The target is a chalcone isomerase domain-containing protein from Crenobacter.

Target sequence: MSAKFNSLVLSACLALMAGLAHALPPALAQTPALEVLGKGTMRWFGLKLYDAALFTPAGAPWQAGAPYALELRYARAFEGEALARSSGDEIARQGVPQAEIERYVELLRGVFPDVAAGDVIVGARRADGGASFWHNGRPVGRIDDPVFARRFFGIWLAPTTREPALRRALTKEGR

Starting minibinder: QRLSRREKERALQAFLEKVRRMMRELSRESRGGGGSEETRERLRAMMEEIKSDYYFFMQFLFRD

Structure prediction before any mutation:
């Protein structure tokens, strides 16, 4: 292997790593400027599932009624079906009736793609109260129900979250 | 990304520790006469978490 091959591989790796910087889809950059408030890592039985970053207007403290975005950078592959079902299980912890859980899972099946390791999902609460979703910068769905949006983002951001340390890291509360 | 054998073993041990914790709490409930609805609801929620975790544990850790 020549030195030219080694330099090319290093340059490609550096460019790839630079391309993974925290950046929201351009559609979100057009209205309230969303900036990183906090970041954390989701671990499940010690296994890293994803890195998360919460974006709020100007990086201000999170408010449930304001626009915001949650970026998830996956460390592992997941089927979209599994993401939808897992989201339903997490929403159920908020005391949501089962009929609503089943409806939410069906909505999420229409939105969540399969993800590979390194993939990015962005979910955003819009100013109108609904949710919009991107996969690797491409729009993959909208769900206009504001009650759904509150409950969905409540998976990470409500006091009932299964992961209170991640919630604190995302919102920077209690530090 | 593939998980190493050591990573899989650590995850399994952590899951089994969660199950053992639930069993200790259940045993304490049966001995102590803890009849509060809040205690029973906590145990049900813990059981539901363990069922969900088991499902994902089987799908992710053994499907590399």
């Amino acid at each position: 292997m020549s030195a030219k091959f080694n330099s090319l591989v290093l340059s490609a790796c550096l460019a790839l790593m630079a391309g993974l910087a925290h950046a929201l889809p351009p559609a979100l950059a057009q209205t309230p400027a969303l900036e990183v408030l906090g970041k954390g890592t989701m671990r499940w039985f010690g296994l890293k599932l994803y890195d998360a970053a919460l974006f709020t207007p100007a990086g201000a403290p999170w408010q449930a009624g304001a626009p915001y975005a949650l970026e998830l950078r996956y460390a592992r592959a997941f089927e979209g079906e599994a993401l939808a079902r897992s989201s339903g299980d997490e929403i159920a912890r908020q005391g949501v009736p089962q009929a609503e859980i089943e409806r939410y899972v069906e909505l999420l099946r229409g939105v969540f793609p399969d993800v590979a390791a390194g993939d990015v999902i962005v979910g955003a609460r819009r100013a109108d109260g609904g949710a919009s979703f991107w996969h690797n910068g491409r729009p993959v769905g909208r769900i206009d129900d504001p009650v759904f949006a509150r409950r969905f983002f409540g998976i990470w951001l409500a006091p009932t979250t299964r992961e209170p340390a991640l919630r604190r890291a995302l919102t920077k509360e209690g530090r | 990304q593939r998980l190493s054998r050591r990573e899989k073993e650590r995850a399994l041990q952590a899951f089994l520790e969660k199950v053992r914790r639930m069993m200790r709490e259940l045993s304490r409930e049966s001995r102590g006469g803890g009849g509060s609805e809040e205690t029973r609801e906590r145990l049900r929620a813990m059981m539901e978490e363990i069922k969900s975790d088991y499902y994902f544990f089987m799908q992710f850790l053994f499907r590399d």

All structures and binding changes here are predictions from a computer model, not measurements.

## Trial 1

F15M/K18Q/F60K replaces the binder's F15 and K18, which rest on target F45 from helix 1, and F60, which meets target F78 from helix 2. The combination is predicted to be deleterious. No reliable pose emerges, possibly because two aromatic side chains leave together. The starting sequence remains the working design.

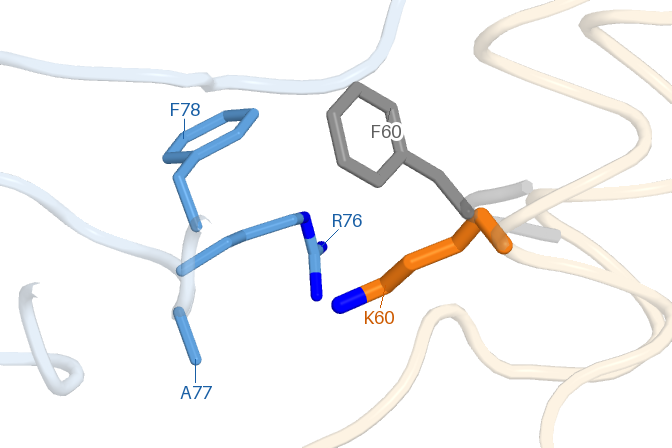
F60K overlaid on the earlier pose near target R76, A77 and F78, with old side chain gray, new orange and target residues blue. Dashes in these pictures mark polar contacts in a single prediction; some don't hold up in repeat predictions, and the text doesn't count them.

## Trial 2

In F15Y/D53S/Q59A, the most engaged binder residue is D53, which hydrogen-bonds to target W44 and pairs with R162. F15 touches target F45, and Q59 grazes A82. The predicted effect is deleterious, and the complex is too uncertain to interpret. Serine may be a poor replacement for the salt-bridging aspartate.

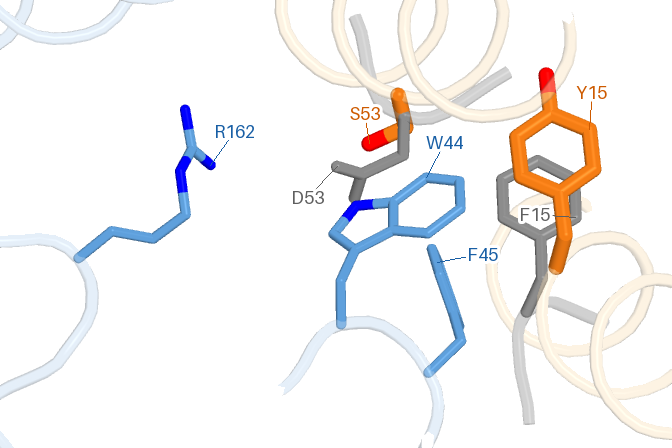
D53S and F15Y with target W44, F45 and R162.

## Trial 3

E49Q/F56Y/Q59L alters helix 2, where E49 forms a salt bridge with target R93, F56 lies against target W44, A82 and S86, and Q59 brushes A82. This too is predicted to be deleterious. Without a dependable pose, the lost charge and added hydroxyl are only suspects.

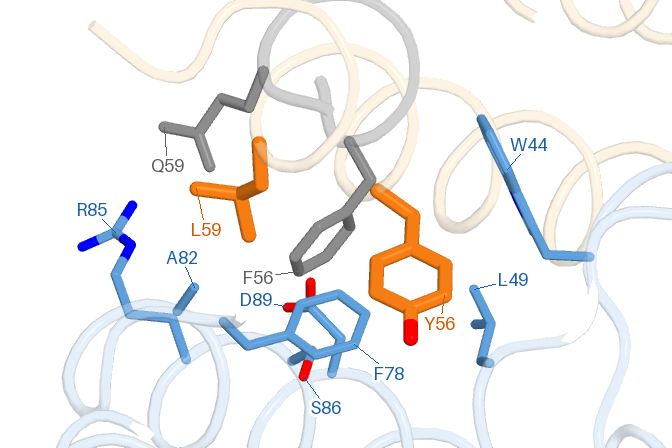
F56Y and Q59L among target W44, L49, F78, A82, R85, S86 and D89.

## Trial 4

A11L/S52I/Y55I changes A11, which touches target L47, and S52 and Y55, which hydrogen-bond to target D89 and R85 respectively. The set is predicted to be beneficial and becomes the working design.

L11 reaches target W44, I52 sits against D89, E90 and R162, and I55 covers A82, R85 and S86. Binder K51 gains a salt bridge to target D89, and binder Q59 a hydrogen bond to the backbone of target E79, while binder E49 and D53 lose their salt bridges. Even this polar target helix seems to suit aliphatic partners, probably because its side chains have nonpolar stems.

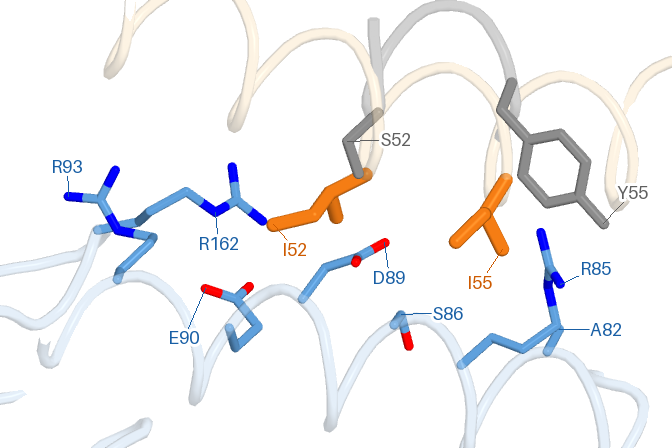
Y55I and S52I with target A82, R85, S86, D89, E90, R93 and R162.

## Trial 5

K51Y/I55F/F60Y affects K51, paired with target D89; I55, on the same target helix; and F60, now among target W44, L47, L49, R76 and F78. The prediction is strongly deleterious, with no credible pose. Crowding and the lost salt bridge could both contribute.

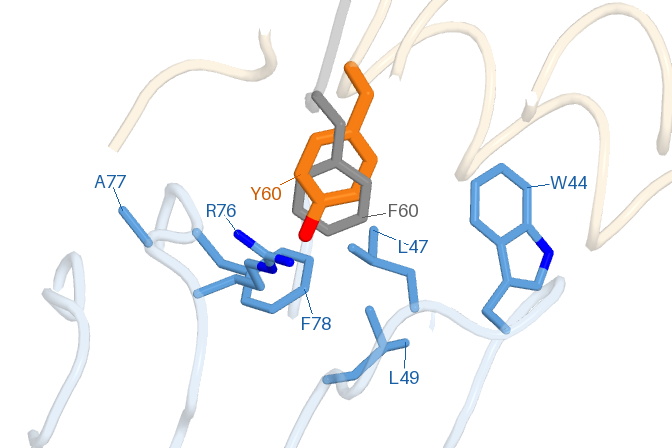
F60Y beside target W44, L47, L49, R76, A77 and F78.

## Trial 6

L11F/F56L/Q59E replaces L11 and F56, both touching target W44, and Q59, which hydrogen-bonds to target E79. Together they are predicted to be strongly deleterious. The binder cannot be placed reliably, but a glutamate facing target E79 would plausibly be repelled.

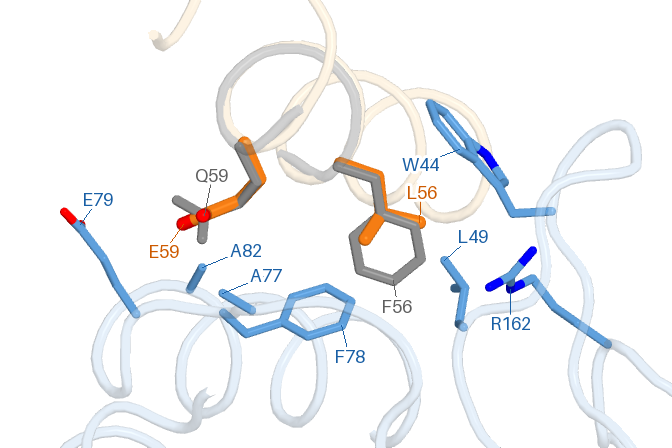
F56L and Q59E with target W44, L49, A77, F78, E79, A82 and R162.

## Trial 7

E49Q/K51N/F57W changes binder residues that contact target R162, D89 and W44, respectively. The result is predicted to be deleterious. All keep their partners, with Q49 hydrogen-bonding to R162 and N51 to D89. That neutral bond may be a poor exchange for the K51 salt bridge.

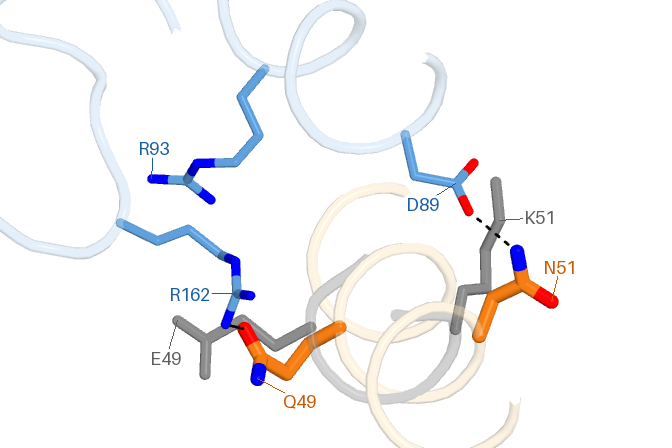
E49Q and K51N with target D89, R93 and R162.

## Trial 8

E48A shortens a helix 2 glutamate that only grazes target R93. This single substitution is predicted to be beneficial and joins the working design. A48 makes little contact itself, but binder K51 now also packs against target D89. Removing a negative charge near D89, or alanine's preference for helices, may explain the gain.

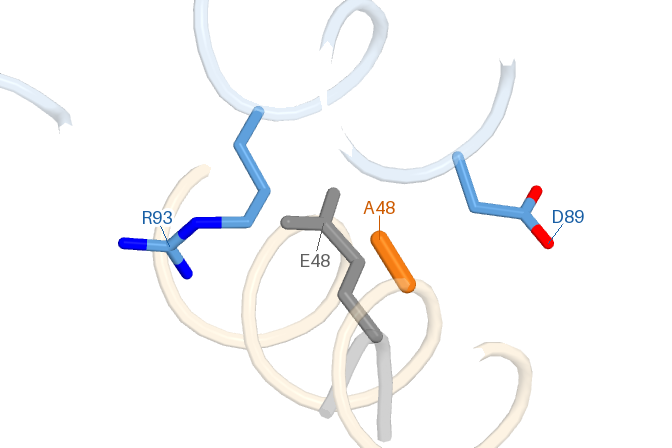
E48A near target D89 and R93.

## Trial 9

A14V/F56Y/F57Y enlarges A14, which touches target F45, and F56 and F57, which both lie on target W44. A deleterious effect is predicted. V14 keeps its contact, but Y56 loses target S86 and Y57 scarcely reaches W44. The hydroxyls may fit poorly against this largely nonpolar patch.

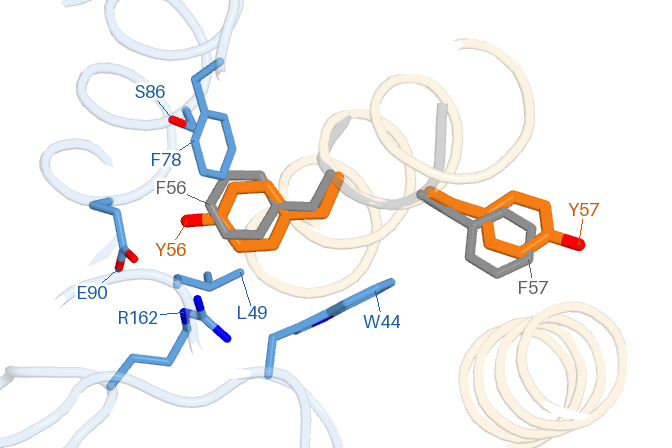
F56Y and F57Y with target W44, L49, F78, S86, E90 and R162.

## Trial 10

I52F/Q59K/F60Y replaces I52, against target D89, E90 and R162; Q59, bonded to target E79; and F60, in the patch around target F78. The trio is predicted to be strongly deleterious and yields no trustworthy pose. F60Y recurs from trial 5, hinting at little room for its hydroxyl, though it is never tested alone.

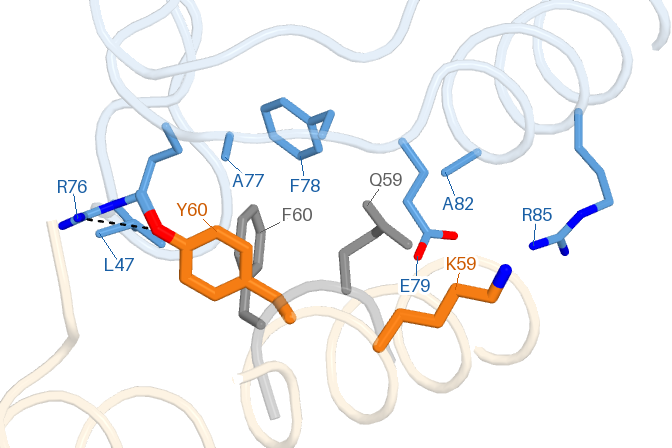
F60Y and Q59K with target L47, R76, A77, F78, E79, A82 and R85.

## Trial 11

F15Y/A48L/I52L changes F15, now barely reaching target F45; A48, at the fringe of target D89 and R93; and I52, beside D89. The variant is predicted to be deleterious. Yet L48 packs against target A92 and R93, L52 adds S86, and Y15 stays peripheral. These contacts do not explain the loss.

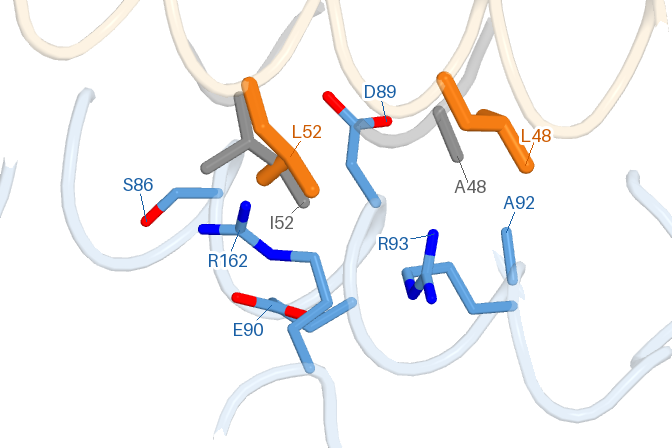
I52L and A48L with target S86, D89, E90, A92, R93 and R162.

## Trial 12

A45I/F56I/F60T replaces binder A45, which grazes target R93, and F56 and F60, which both contact target W44, L49 and F78. The change is predicted to be beneficial and is carried forward.

I45 rests on target R93, I56 retains W44 and L49, and T60 touches only L47. Binder E49 now forms salt bridges with target R93 and R162. Smaller side chains may let helix 2 seat better, although the credit cannot be divided among the substitutions.

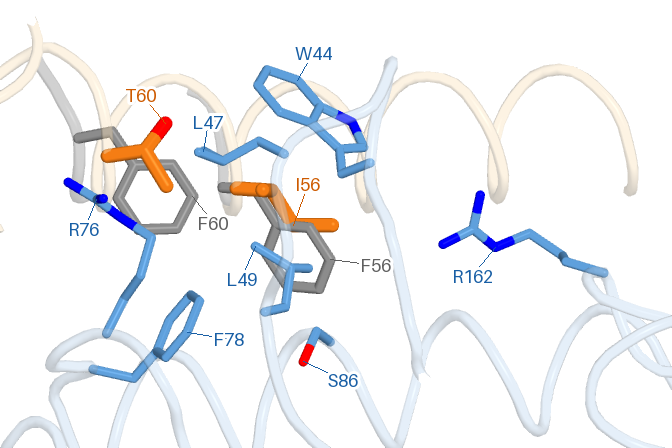
F60T and F56I with target W44, L47, L49, R76, F78, S86 and R162.

## Trial 13

R44K swaps a helix 2 arginine that just brushes target G95. It is predicted to be neutral and is not kept. The lysine finds no lasting contact, as expected at the edge of an interface.

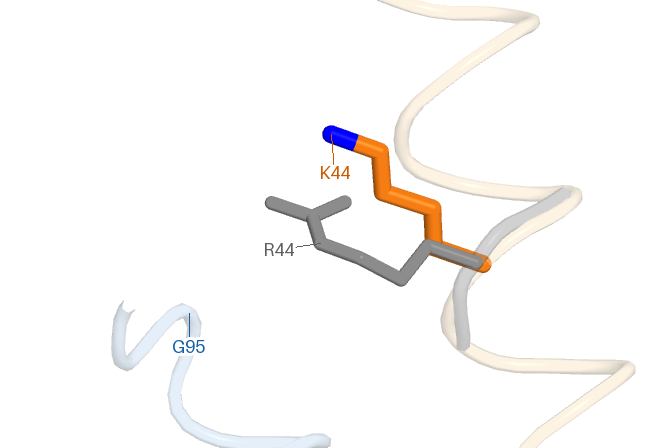
R44K near target G95.

## Trial 14

A14F/I55D/L61M changes A14, on target F45; I55, over target A82, R85 and S86; and L61, barely touching target W44. The model predicts a deleterious effect. F14 still meets target F45, and M61 makes no steady contact. D55 pairs with target R85 but sits near the like-charged D89, which loses its salt bridge to binder K51. The new charge pair probably fails to repay that loss and the lost packing.

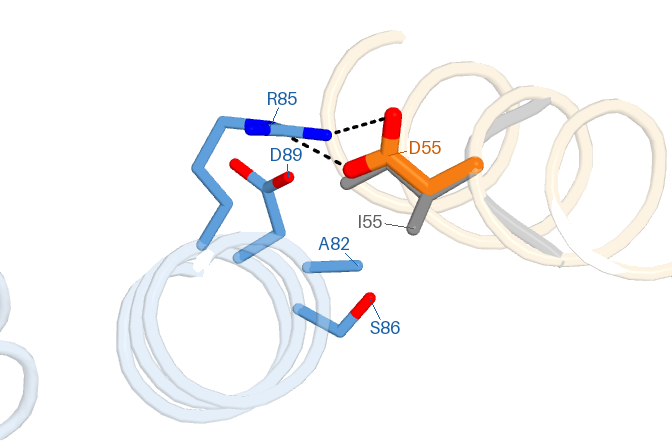
I55D with target A82, R85, S86 and D89.

## Trial 15

R44Q removes the charge from the binder arginine beside target G95. The predicted effect is neutral, so R44 stays. Glutamine also makes no stable contact, suggesting that this charge matters little.

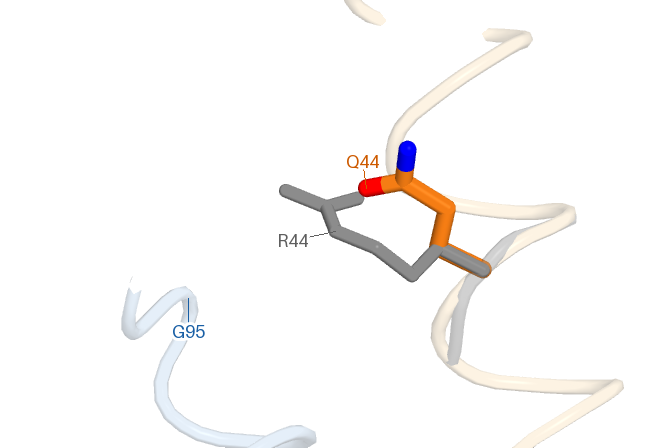
R44Q near target G95.

## Trial 16

F15Y/E17A/E49N alters F15, which skims target F45; E17, which has no steady partner; and binder E49, salt-bridged to target R93 and R162. The combination is predicted to be beneficial and becomes the working design.

Y15 packs against target W44, A17 stays clear of the interface, and N49 hydrogen-bonds to both arginines. A short amide apparently suffices there. F15Y also appears in two deleterious sets, so any benefit from it may depend on context.

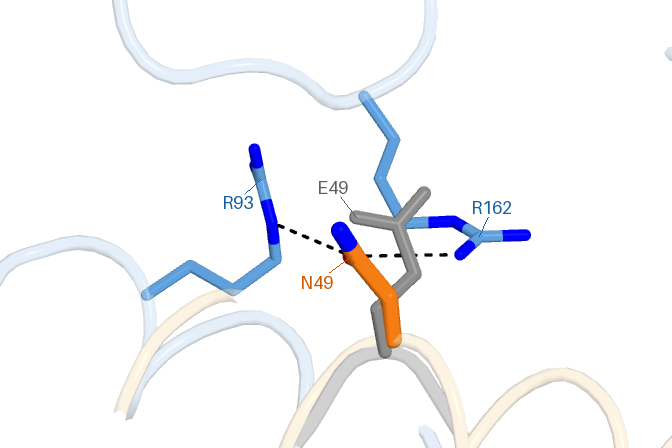
E49N with target R93 and R162.

## Trial 17

A14P/K51L/I56T replaces A14, on target F45; K51, paired with target D89; and I56, against target W44 and L49. It is predicted to be strongly deleterious, leaving no convincing pose. Proline likely disturbs helix 1, while the other substitutions remove a charge partner and nonpolar surface.

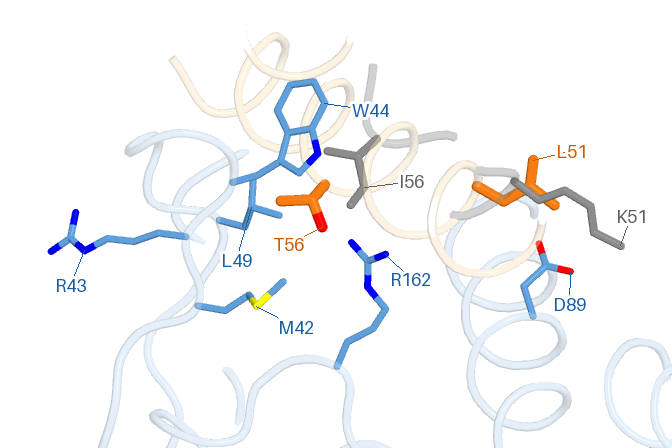
I56T and K51L overlaid on the earlier pose, with target M42, R43, W44, L49, D89 and R162.

## The final design

The best design is that of trial 16, combining A11L/F15Y/E17A/A45I/E48A/E49N/S52I/Y55I/F56I/F60T. It has a confidently modelled interface and is predicted to bind far better than the start.

Final sequence: QRLSRREKERLLQAYLAKVRRMMRELSRESRGGGGSEETRERLRIMMANIKIDYIIFMQTLFRD

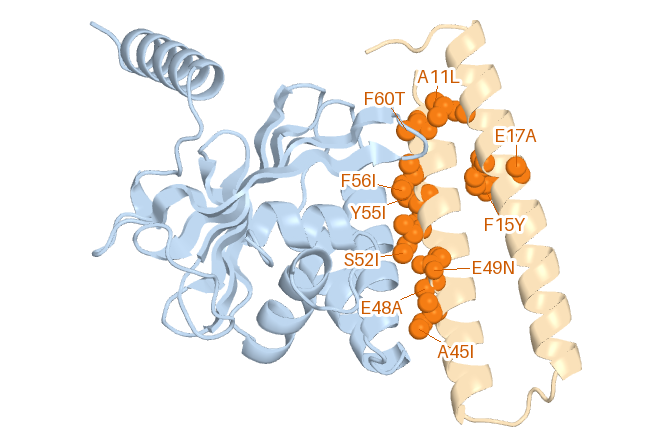
The final complex, with target pale blue, binder pale orange and side chains that differ from the start as orange spheres.

## What the target wants

The predictions favor nonpolar cover for target W44, F45, L47 and L49, supplied by binder L11, A14, Y15, I56 and F57, with a compact threonine at 60. Along the target helix from A82 to R93, they favor isoleucine at binder positions 45, 52 and 55, and alanine at 48.

Specific polar partners complete the modelled interface: binder K51 for target D89, Q59 for E79, D53 for W44 and R162, and N49 for R93 and R162. Binder position 44 tolerates both lysine and glutamine.

The predictions disfavor sets that replace binder K51, Q59 or A14, put tyrosine at 56 or 60, phenylalanine at 52 or 55, or aspartate at 55. These warnings all come from combined substitutions and remain tentative for individual residues; E48A is the only predicted gain isolated to one change.